The nanobody covered a mostly helical surface of Whirlin from Apocrita, where acidic side chains lay among leucine, valine and alanine, beside a short loop. The target sequence may represent a single domain of the protein. The structures and effects described here all came from computational models, and none was checked by experiment.

Target sequence: MHTVSAATAAMVEEKARVVLARSERAALSQLLADYRTRRMTIEELVVSLGDLLNTHEKLTLLTELRELVDSKDRAAFDDLVYRPRVAMARVCFE

Starting nanobody: EVQLVESGGGLVQPGGSLRLSCAASGFTVQYYWMSWVRQAPGKGLEWIGRINITGTTEYNPSLQSLVTISRDNSKNTLYLQMNSLRAEDTATYYCARGIGISFPEMRYWGQGTTVTVSS

In silico complex, binder last:
Amino acid sequence: MHTVSAATAAMVEEKARVVLARSERAALSQLLADYRTRRMTIEELVVSLGDLLNTHEKLTLLTELRELVDSKDRAAFDDLVYRPRVAMARVCFE
Amino acid sequence: EVQLVESGGGLVQPGGSLRLSCAASGFTVQYYWMSWVRQAPGKGLEWIGRINITGTTEYNPSLQSLVTISRDNSKNTLYLQMNSLRAEDTATYYCARGIGISFPEMRYWGQGTTVTVSS
Repeated sequence: MHTVSAATAAMVEEKARVVLARSERAALSQLLADYRTRRMTIEELVVSLGDLLNTHEKLTLLTELRELVDSKDRAAFDDLVYRPRVAMARVCFE
Repeated sequence: EVQLVESGGGLVQPGGSLRLSCAASGFTVQYYWMSWVRQAPGKGLEWIGRINITGTTEYNPSLQSLVTISRDNSKNTLYLQMNSLRAEDTATYYCARGIGISFPEMRYWGQGTTVTVSS
């Protein structure tokens, strides 16, 4: 089993219904659709998820969302979620 | 196929204002980090700012009082409003899609639109 199961997707949808507003759920659905269809890279998915999941409670979805990520991208997902972030301003201004 | 097309550049007098547009196709601009970047003649790239999925903007501190980034999702178009323009604002202006913390990570760029600020 190397793809997302229906049970996993249903669990993500149910937790999203509890912690996200309707507009945020629509955005999450579109992010996942763009990722699944290769319009969005794993890096782009993670930064947009970070912006969308803007509270500690919403961030708990990352555990479930990880299971929707293709197996080949899970190491990148984990690295991007947990790596220290470098301020863009430092690179662009200095 | 991802495409970004900037427009609205031209000649403007010092102190003037100008709004640039970036029409996107092949993806829905709302869901991606999008940036404006400029390059003055003979100089390196300078990041202007970005807008994220929630409409939140972040700006280069040296430019933040002069620029405003906005987005019209119904037109899939990004905007850069520039005010109080000076000769040093003469540059080619680009919109870019990517994760945005350094220029190599901005994977898609438009061809640019040129702004010349001169008397």

Residues were numbered sequentially along each chain, without an antibody scheme. At the start, the binder's CDR1 laid Tyr31 against target Ala27, Gln30 and Leu31, and Tyr32 against Met40 and Glu44. Binder Trp33 and CDR2's Asn52 hydrogen-bonded to target Asp51, with Ile53 packed alongside. From CDR3, Arg97 formed a salt bridge with target Glu44, and Ile99 covered Glu43, Glu44 and Val47.

Step 1, p.Gly100Ser in CDR3, was predicted to leave binding about the same. Neither residue kept a stable contact with the target. Elsewhere, binder Ile101 settled against target Cys92, and Tyr32 lost a hydrogen bond to the backbone of target Arg39. The starting design remained the current lead.

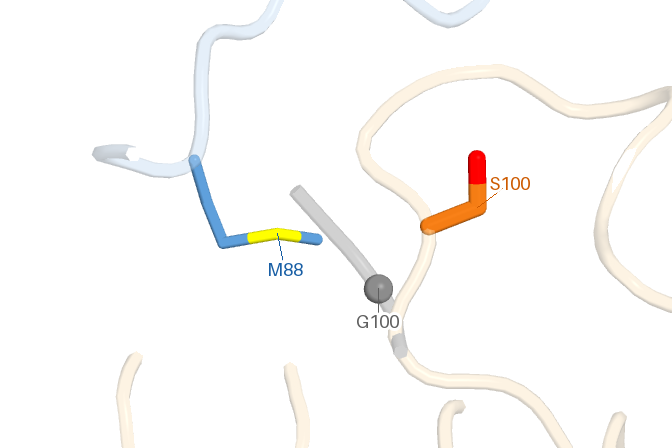
The p.Gly100Ser swap with target Met88, showing the old residue in gray, the new in orange and the target in blue. Only one of the repeated predictions is pictured each time, with dashes for its possible hydrogen bonds; the text goes by what most predictions agree on, which may be fewer bonds.

In step 2, the CDR2 swap p.Ile53Asn was predicted to impair binding severely. Isoleucine had rested against target Leu31, Ser48 and Asp51, whereas the variant could not be placed reliably on the target. A polar amide was probably a poor substitute for hydrocarbon next to Leu31.

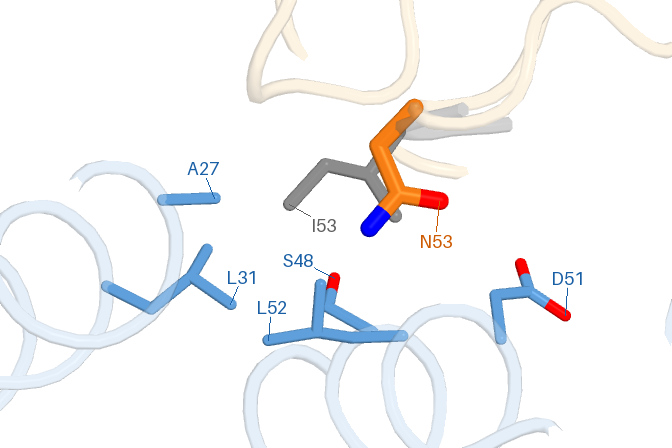
The p.Ile53Asn swap with target Leu31, Ser48 and Asp51.

Step 3 combined p.Trp33Arg in CDR1 with p.Ile101Arg in CDR3 and was predicted to improve binding. Arg33 kept tryptophan's contact with target Val47 and replaced its hydrogen bond to Asp51 with a salt bridge. Ile101 had grazed target Val91, while Arg101 found no lasting partner. The binder shifted, losing Asn52's hydrogen bond to target Asp51 and framework Trp47's contact with target Cys92. Neither swap was tried alone, so the gain belonged to the pair, and both entered the current lead.

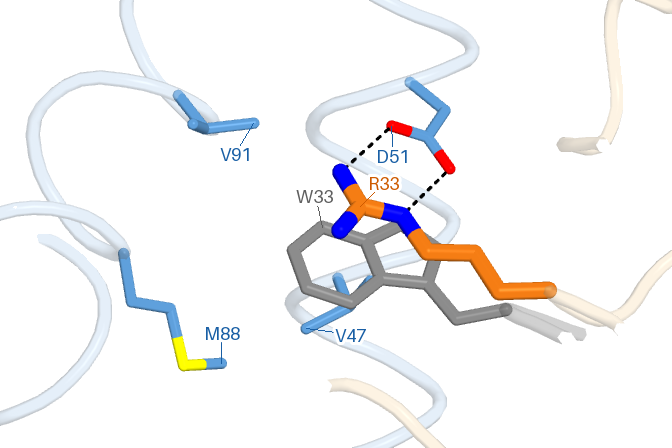
The p.Trp33Arg swap with target Val47 and Asp51.

With p.Arg33Asn in step 4, predicted binding hardly changed, and Arg33 stayed. Asparagine gave up the salt bridge and only brushed target Val47, Ser48 and Asp51. The charge pair therefore seemed dispensable, however well matched it looked.

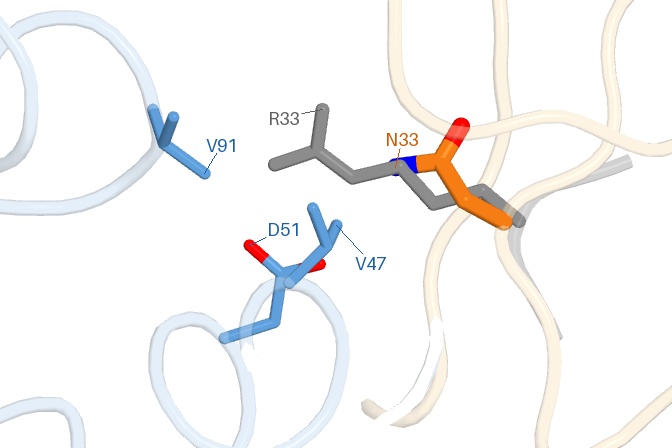
The p.Arg33Asn swap with target Val47, Asp51 and Val91.

Step 5 paired p.Asn52Leu in CDR2 with p.Arg97Tyr in CDR3, which together were predicted to impair binding greatly. Asn52 had lain against target Asp51, and Arg97 had joined its Glu44 salt bridge to a hydrogen bond with the target's Arg39 backbone. No dependable arrangement emerged for the variant. Removing polar partners from an acidic surface was a plausible cause, but the two effects could not be separated.

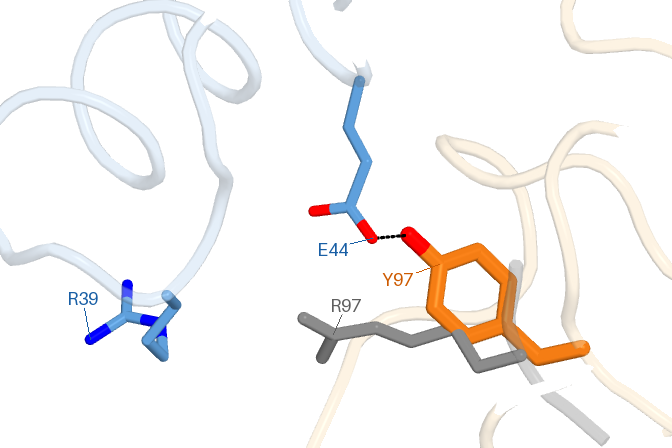
The p.Arg97Tyr swap with target Arg39 and Glu44.

The CDR1 swap p.Tyr31His, step 6, was predicted to impair binding sharply. Tyrosine had spread over target Ala27, Gln30 and Leu31, with its backbone hydrogen-bonded to Ser48. The histidine complex was too uncertain to interpret, though a smaller, more polar ring may have covered this stretch of helix less well.

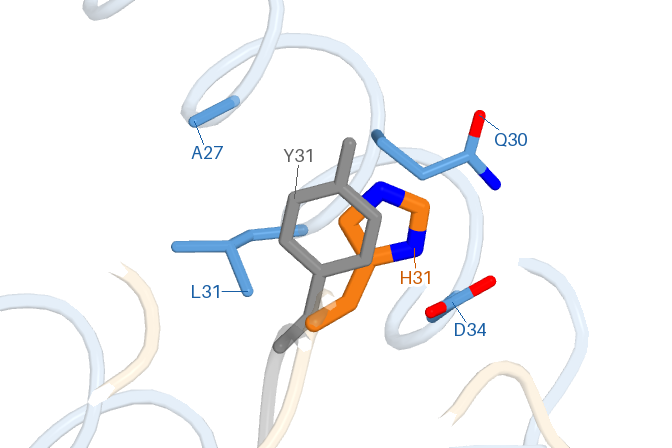
The p.Tyr31His swap with target Ala27, Gln30 and Leu31.

Step 7 introduced p.Gly26Tyr in CDR1 and was predicted to improve binding. Glycine and tyrosine each made only glancing contact with target Arg39, so the contacts did not explain the gain. Replacing a flexible glycine might have steadied the loop. Tyr26 was carried forward.

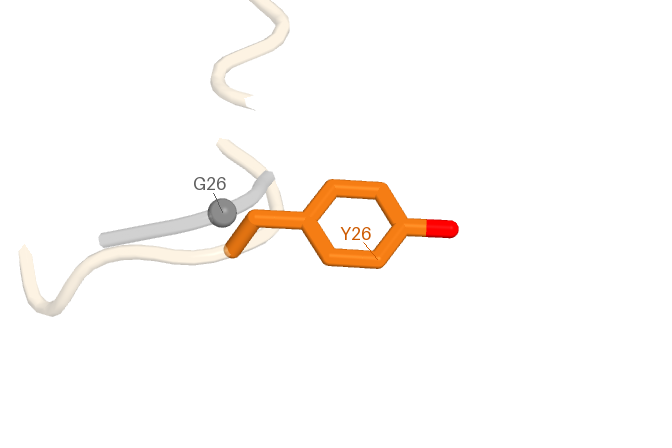
The p.Gly26Tyr swap, with no target residue near enough to be drawn.

In step 8, p.Thr54Arg in CDR2 was predicted to improve binding and joined the current lead. Threonine had scarcely reached target Asp51 and Leu52. Arginine hydrogen-bonded to both their backbones, lay against Asp51 and formed a salt bridge with Glu24. It also packed against and hydrogen-bonded to the target's Asn54. Its length and its charged, hydrogen-donating tip apparently suited this polar site well enough to outweigh the nearby positive charge of target Lys58.

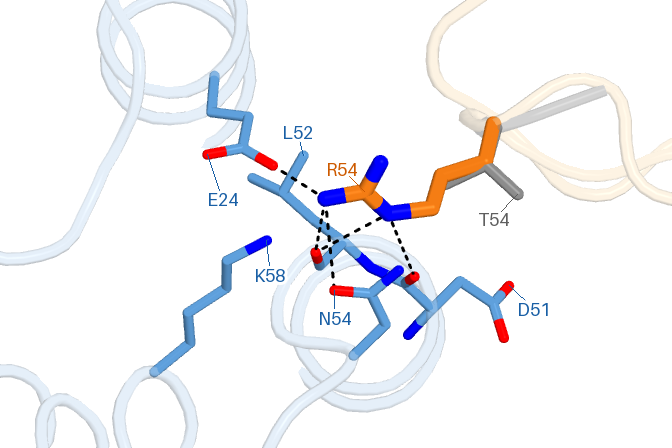
The p.Thr54Arg swap with target Glu24, Asp51, Leu52, Asn54 and Lys58.

Step 9 repeated p.Gly100Ser on the current lead, with no appreciable effect on predicted binding. Unlike glycine, serine now touched target Glu94, while binder Arg33 gained contact with target Cys92 and hydrogen bonds to the Val91 and Cys92 backbones. These additions near the target's C terminus seemed to count for little, and Gly100 was retained.

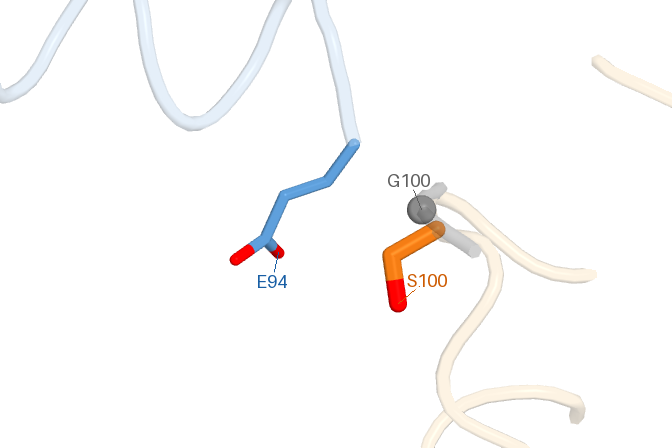
The p.Gly100Ser swap with target Glu94.

Binding was predicted to stay much the same after step 10, p.Ser102Arg in CDR3. Serine had no consistent target partner, and arginine merely came near the like charge of target Arg90. Any repulsion appeared to be tolerated, but the swap was not kept.

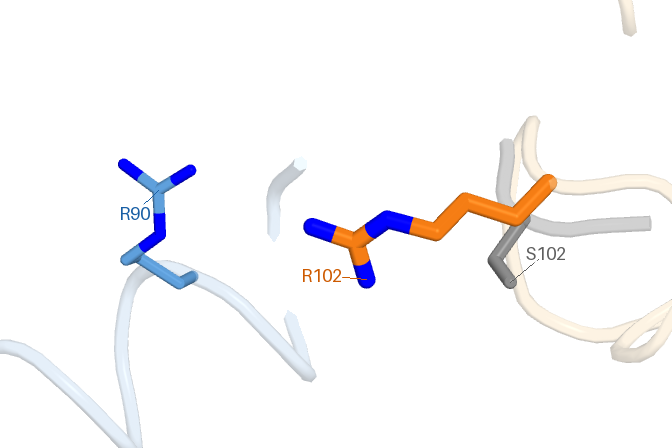
The p.Ser102Arg swap with target Arg90.

Step 11, p.Ile99Pro in CDR3, was predicted to be roughly neutral for binding. Proline covered target Glu43, Glu44 and Val47 as isoleucine had, and binder Tyr32 regained its hydrogen bond to the target's Arg39 backbone. Either compact nonpolar side chain seemed adequate here. The current lead kept Ile99.

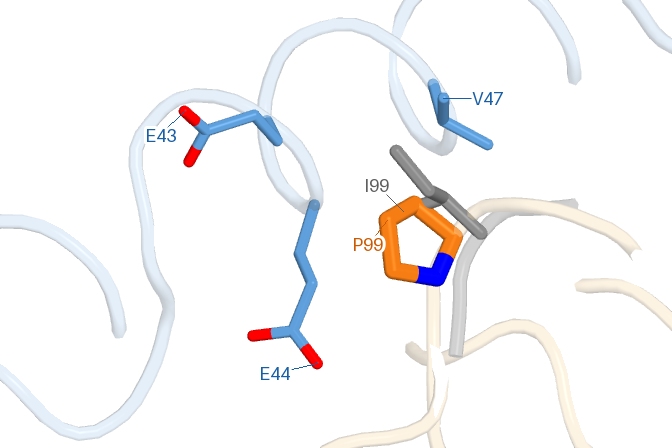
The p.Ile99Pro swap with target Glu43, Glu44 and Val47.

In step 12, p.Asn52Met was predicted to impair binding heavily. Asparagine had sat against target Asp51, which methionine only skimmed, and neighboring binder Ile53 lost its contact with target Leu52. A longer, nonpolar side chain probably fitted poorly beside the aspartate. This was consistent with step 5, although leucine had not been tested alone.

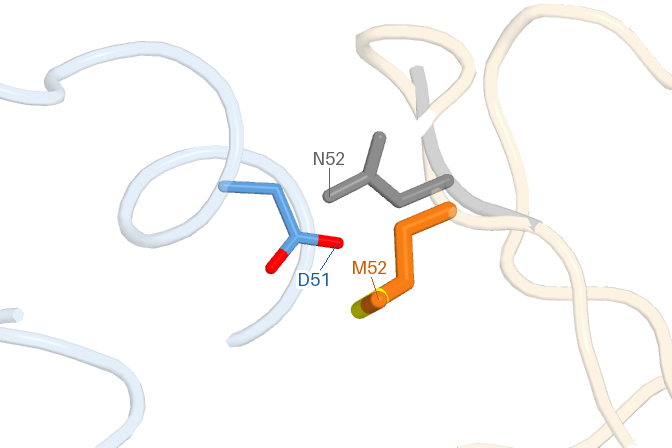
The p.Asn52Met swap with target Asp51.

The swap in step 13, p.Arg54Asn, was predicted to impair binding by a wide margin. Arginine had linked target Glu24, Asp51, Leu52 and Asn54, and without it no trustworthy binding geometry was found. Asparagine could offer hydrogen bonds, but presumably lacked the reach and charge to sustain that network.

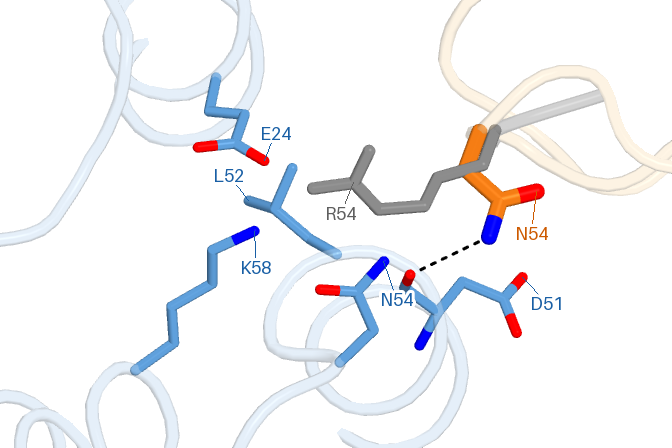
The p.Arg54Asn swap with target Glu24, Asp51, Leu52 and Asn54.

Step 14 made the swap p.Arg54Phe, which was predicted to impair binding severely. The ring lay against target Asp51, Leu52 and Asn54 but made neither arginine's salt bridge nor its hydrogen bonds. The binder moved: Arg33 gained packing against target Asp51, but Ile53 left target Leu31, and Ile99 left Glu43 and Glu44. Filling the space seemed no substitute for the polar interactions.

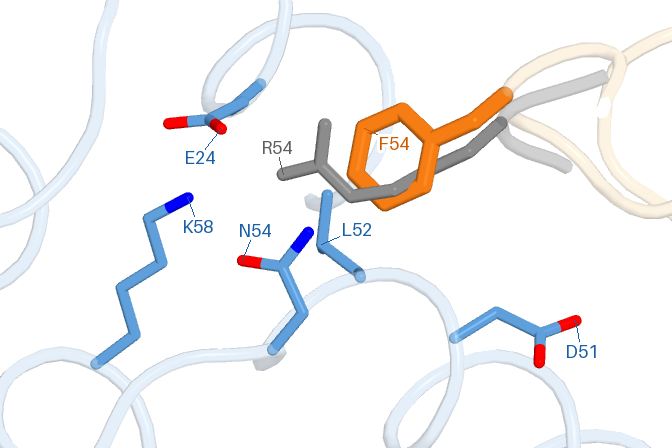
The p.Arg54Phe swap with target Glu24, Asp51, Leu52 and Asn54.

Together, p.Ile53Tyr and p.Ile99Trp in step 15 were predicted to impair binding. Ile53 had contacted target Leu31, Asp51 and Leu52, whereas tyrosine met Glu24, Ala27 and Leu52. Trp99 kept the partners of Ile99. As the binder repositioned, its Tyr31, Tyr32 and Arg33 gained packing against target Ala26, Leu31 and Asp51, respectively. However, Tyr31 lost its backbone hydrogen bond to target Ser48, and Tyr32 came away from Glu44. The added bulk may have displaced CDR1, though neither swap could be blamed individually.

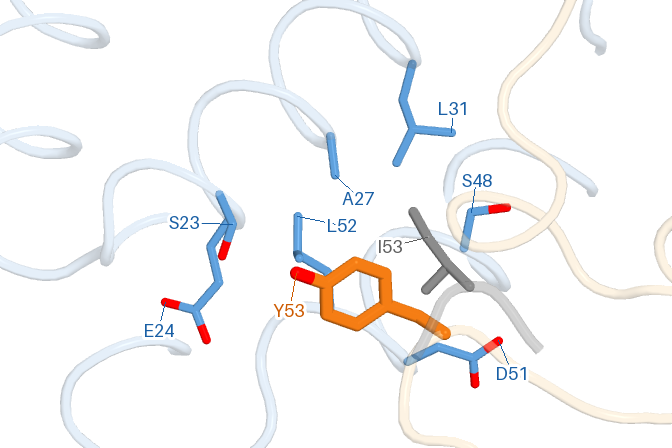
The p.Ile53Tyr swap with target Glu24, Ala27, Leu31, Asp51 and Leu52.

At step 16, p.Arg33Tyr was predicted to impair binding greatly. Tyrosine packed against target Val47 and Asp51, with a hydrogen bond replacing the salt bridge. Meanwhile, binder Ile53 lost target Leu52, and Arg54 lost its hydrogen bond to target Asn54. Since uncharged asparagine had been tolerated earlier, a rigid ring disturbing CDR2 was a likelier cause than the missing charge.

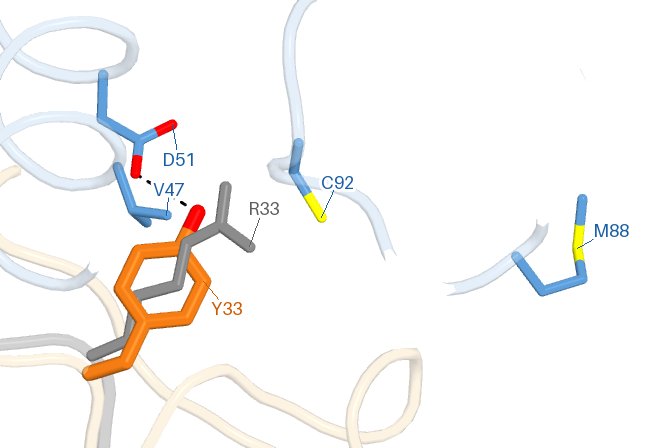
The p.Arg33Tyr swap with target Val47 and Asp51.

Step 17, p.Tyr32Asn in CDR1, was predicted to impair binding sharply. Tyrosine had hydrogen-bonded to target Asp34 while resting on Met40 and Glu44, and asparagine retained only a faint contact with Met40. The binder shifted, breaking Tyr31's backbone bond to target Ser48 and Ile53's contact with target Leu31. The ring and its hydroxyl probably helped to seat the neighboring residues too.

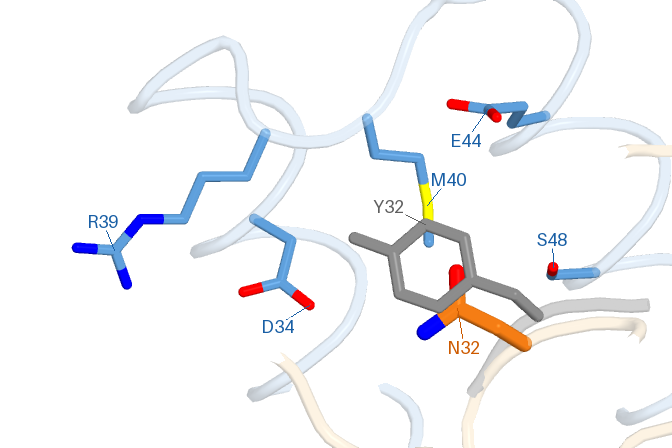
The p.Tyr32Asn swap with target Asp34, Met40 and Glu44.

In step 18, p.Ile53Phe was predicted to impair binding heavily. Phenylalanine kept target Leu52 and reached Ala27, but gave up Leu31 and Asp51. Taken with the asparagine and tyrosine variants, this suggested that the site depended on isoleucine's compact shape as well as its nonpolar character.

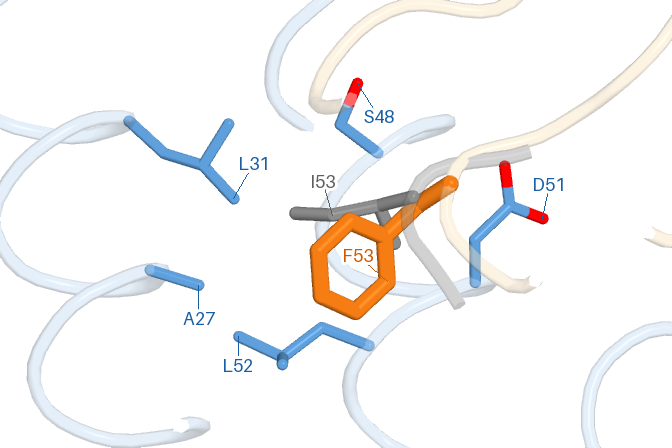
The p.Ile53Phe swap with target Ala27, Leu31, Asp51 and Leu52.

The best design overall was the one reached in step 8, carrying p.Gly26Tyr, p.Trp33Arg, p.Thr54Arg and p.Ile101Arg. It was predicted to bind far better than the starting nanobody. Its interface was modelled with confidence and also included CDR3's Arg107 against target Thr41.

Final nanobody: EVQLVESGGGLVQPGGSLRLSCAASYFTVQYYRMSWVRQAPGKGLEWIGRINIRGTTEYNPSLQSLVTISRDNSKNTLYLQMNSLRAEDTATYYCARGIGRSFPEMRYWGQGTTVTVSS

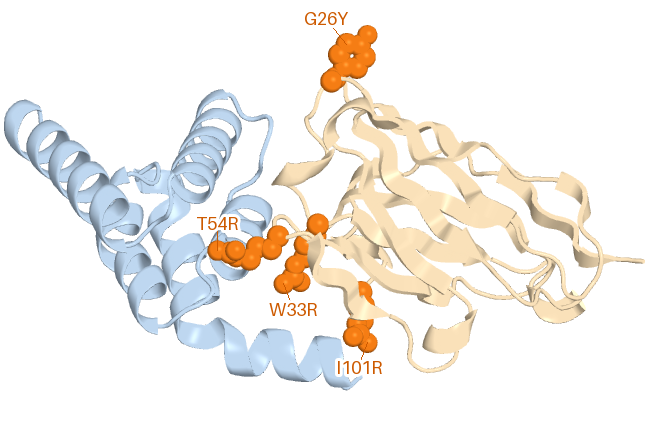
The whole final complex, with the target in pale blue, the binder in pale orange and the side chains that differ from the start as orange spheres.

Against this target, the predictions favored a binder that combined close packing on the helices with polar partners for their acidic residues. In CDR1, that meant tyrosine at 31 over target Ala27, Gln30 and Leu31, and tyrosine at 32 reaching Asp34 and Met40. In CDR2, it meant a small polar asparagine at 52 beside target Asp51, a branched nonpolar isoleucine at 53 against Leu31 and Leu52, and a long, positive arginine at 54 reaching Glu24 and the backbone of Asp51 and Leu52. Binder position 33 accepted arginine or asparagine, and 99 accepted isoleucine or proline. Binder Arg97 paired with target Glu44 but, like Arg101, was never assessed alone, and Tyr26 was favored without an evident contact to explain it.

The predictions disfavored histidine at binder position 31, asparagine at 32, 53 or 54, methionine at 52, and aromatic replacements at 33, 53 or 54. They gave no clear reward for the swaps at 100 and 102, near the target's C-terminal tail.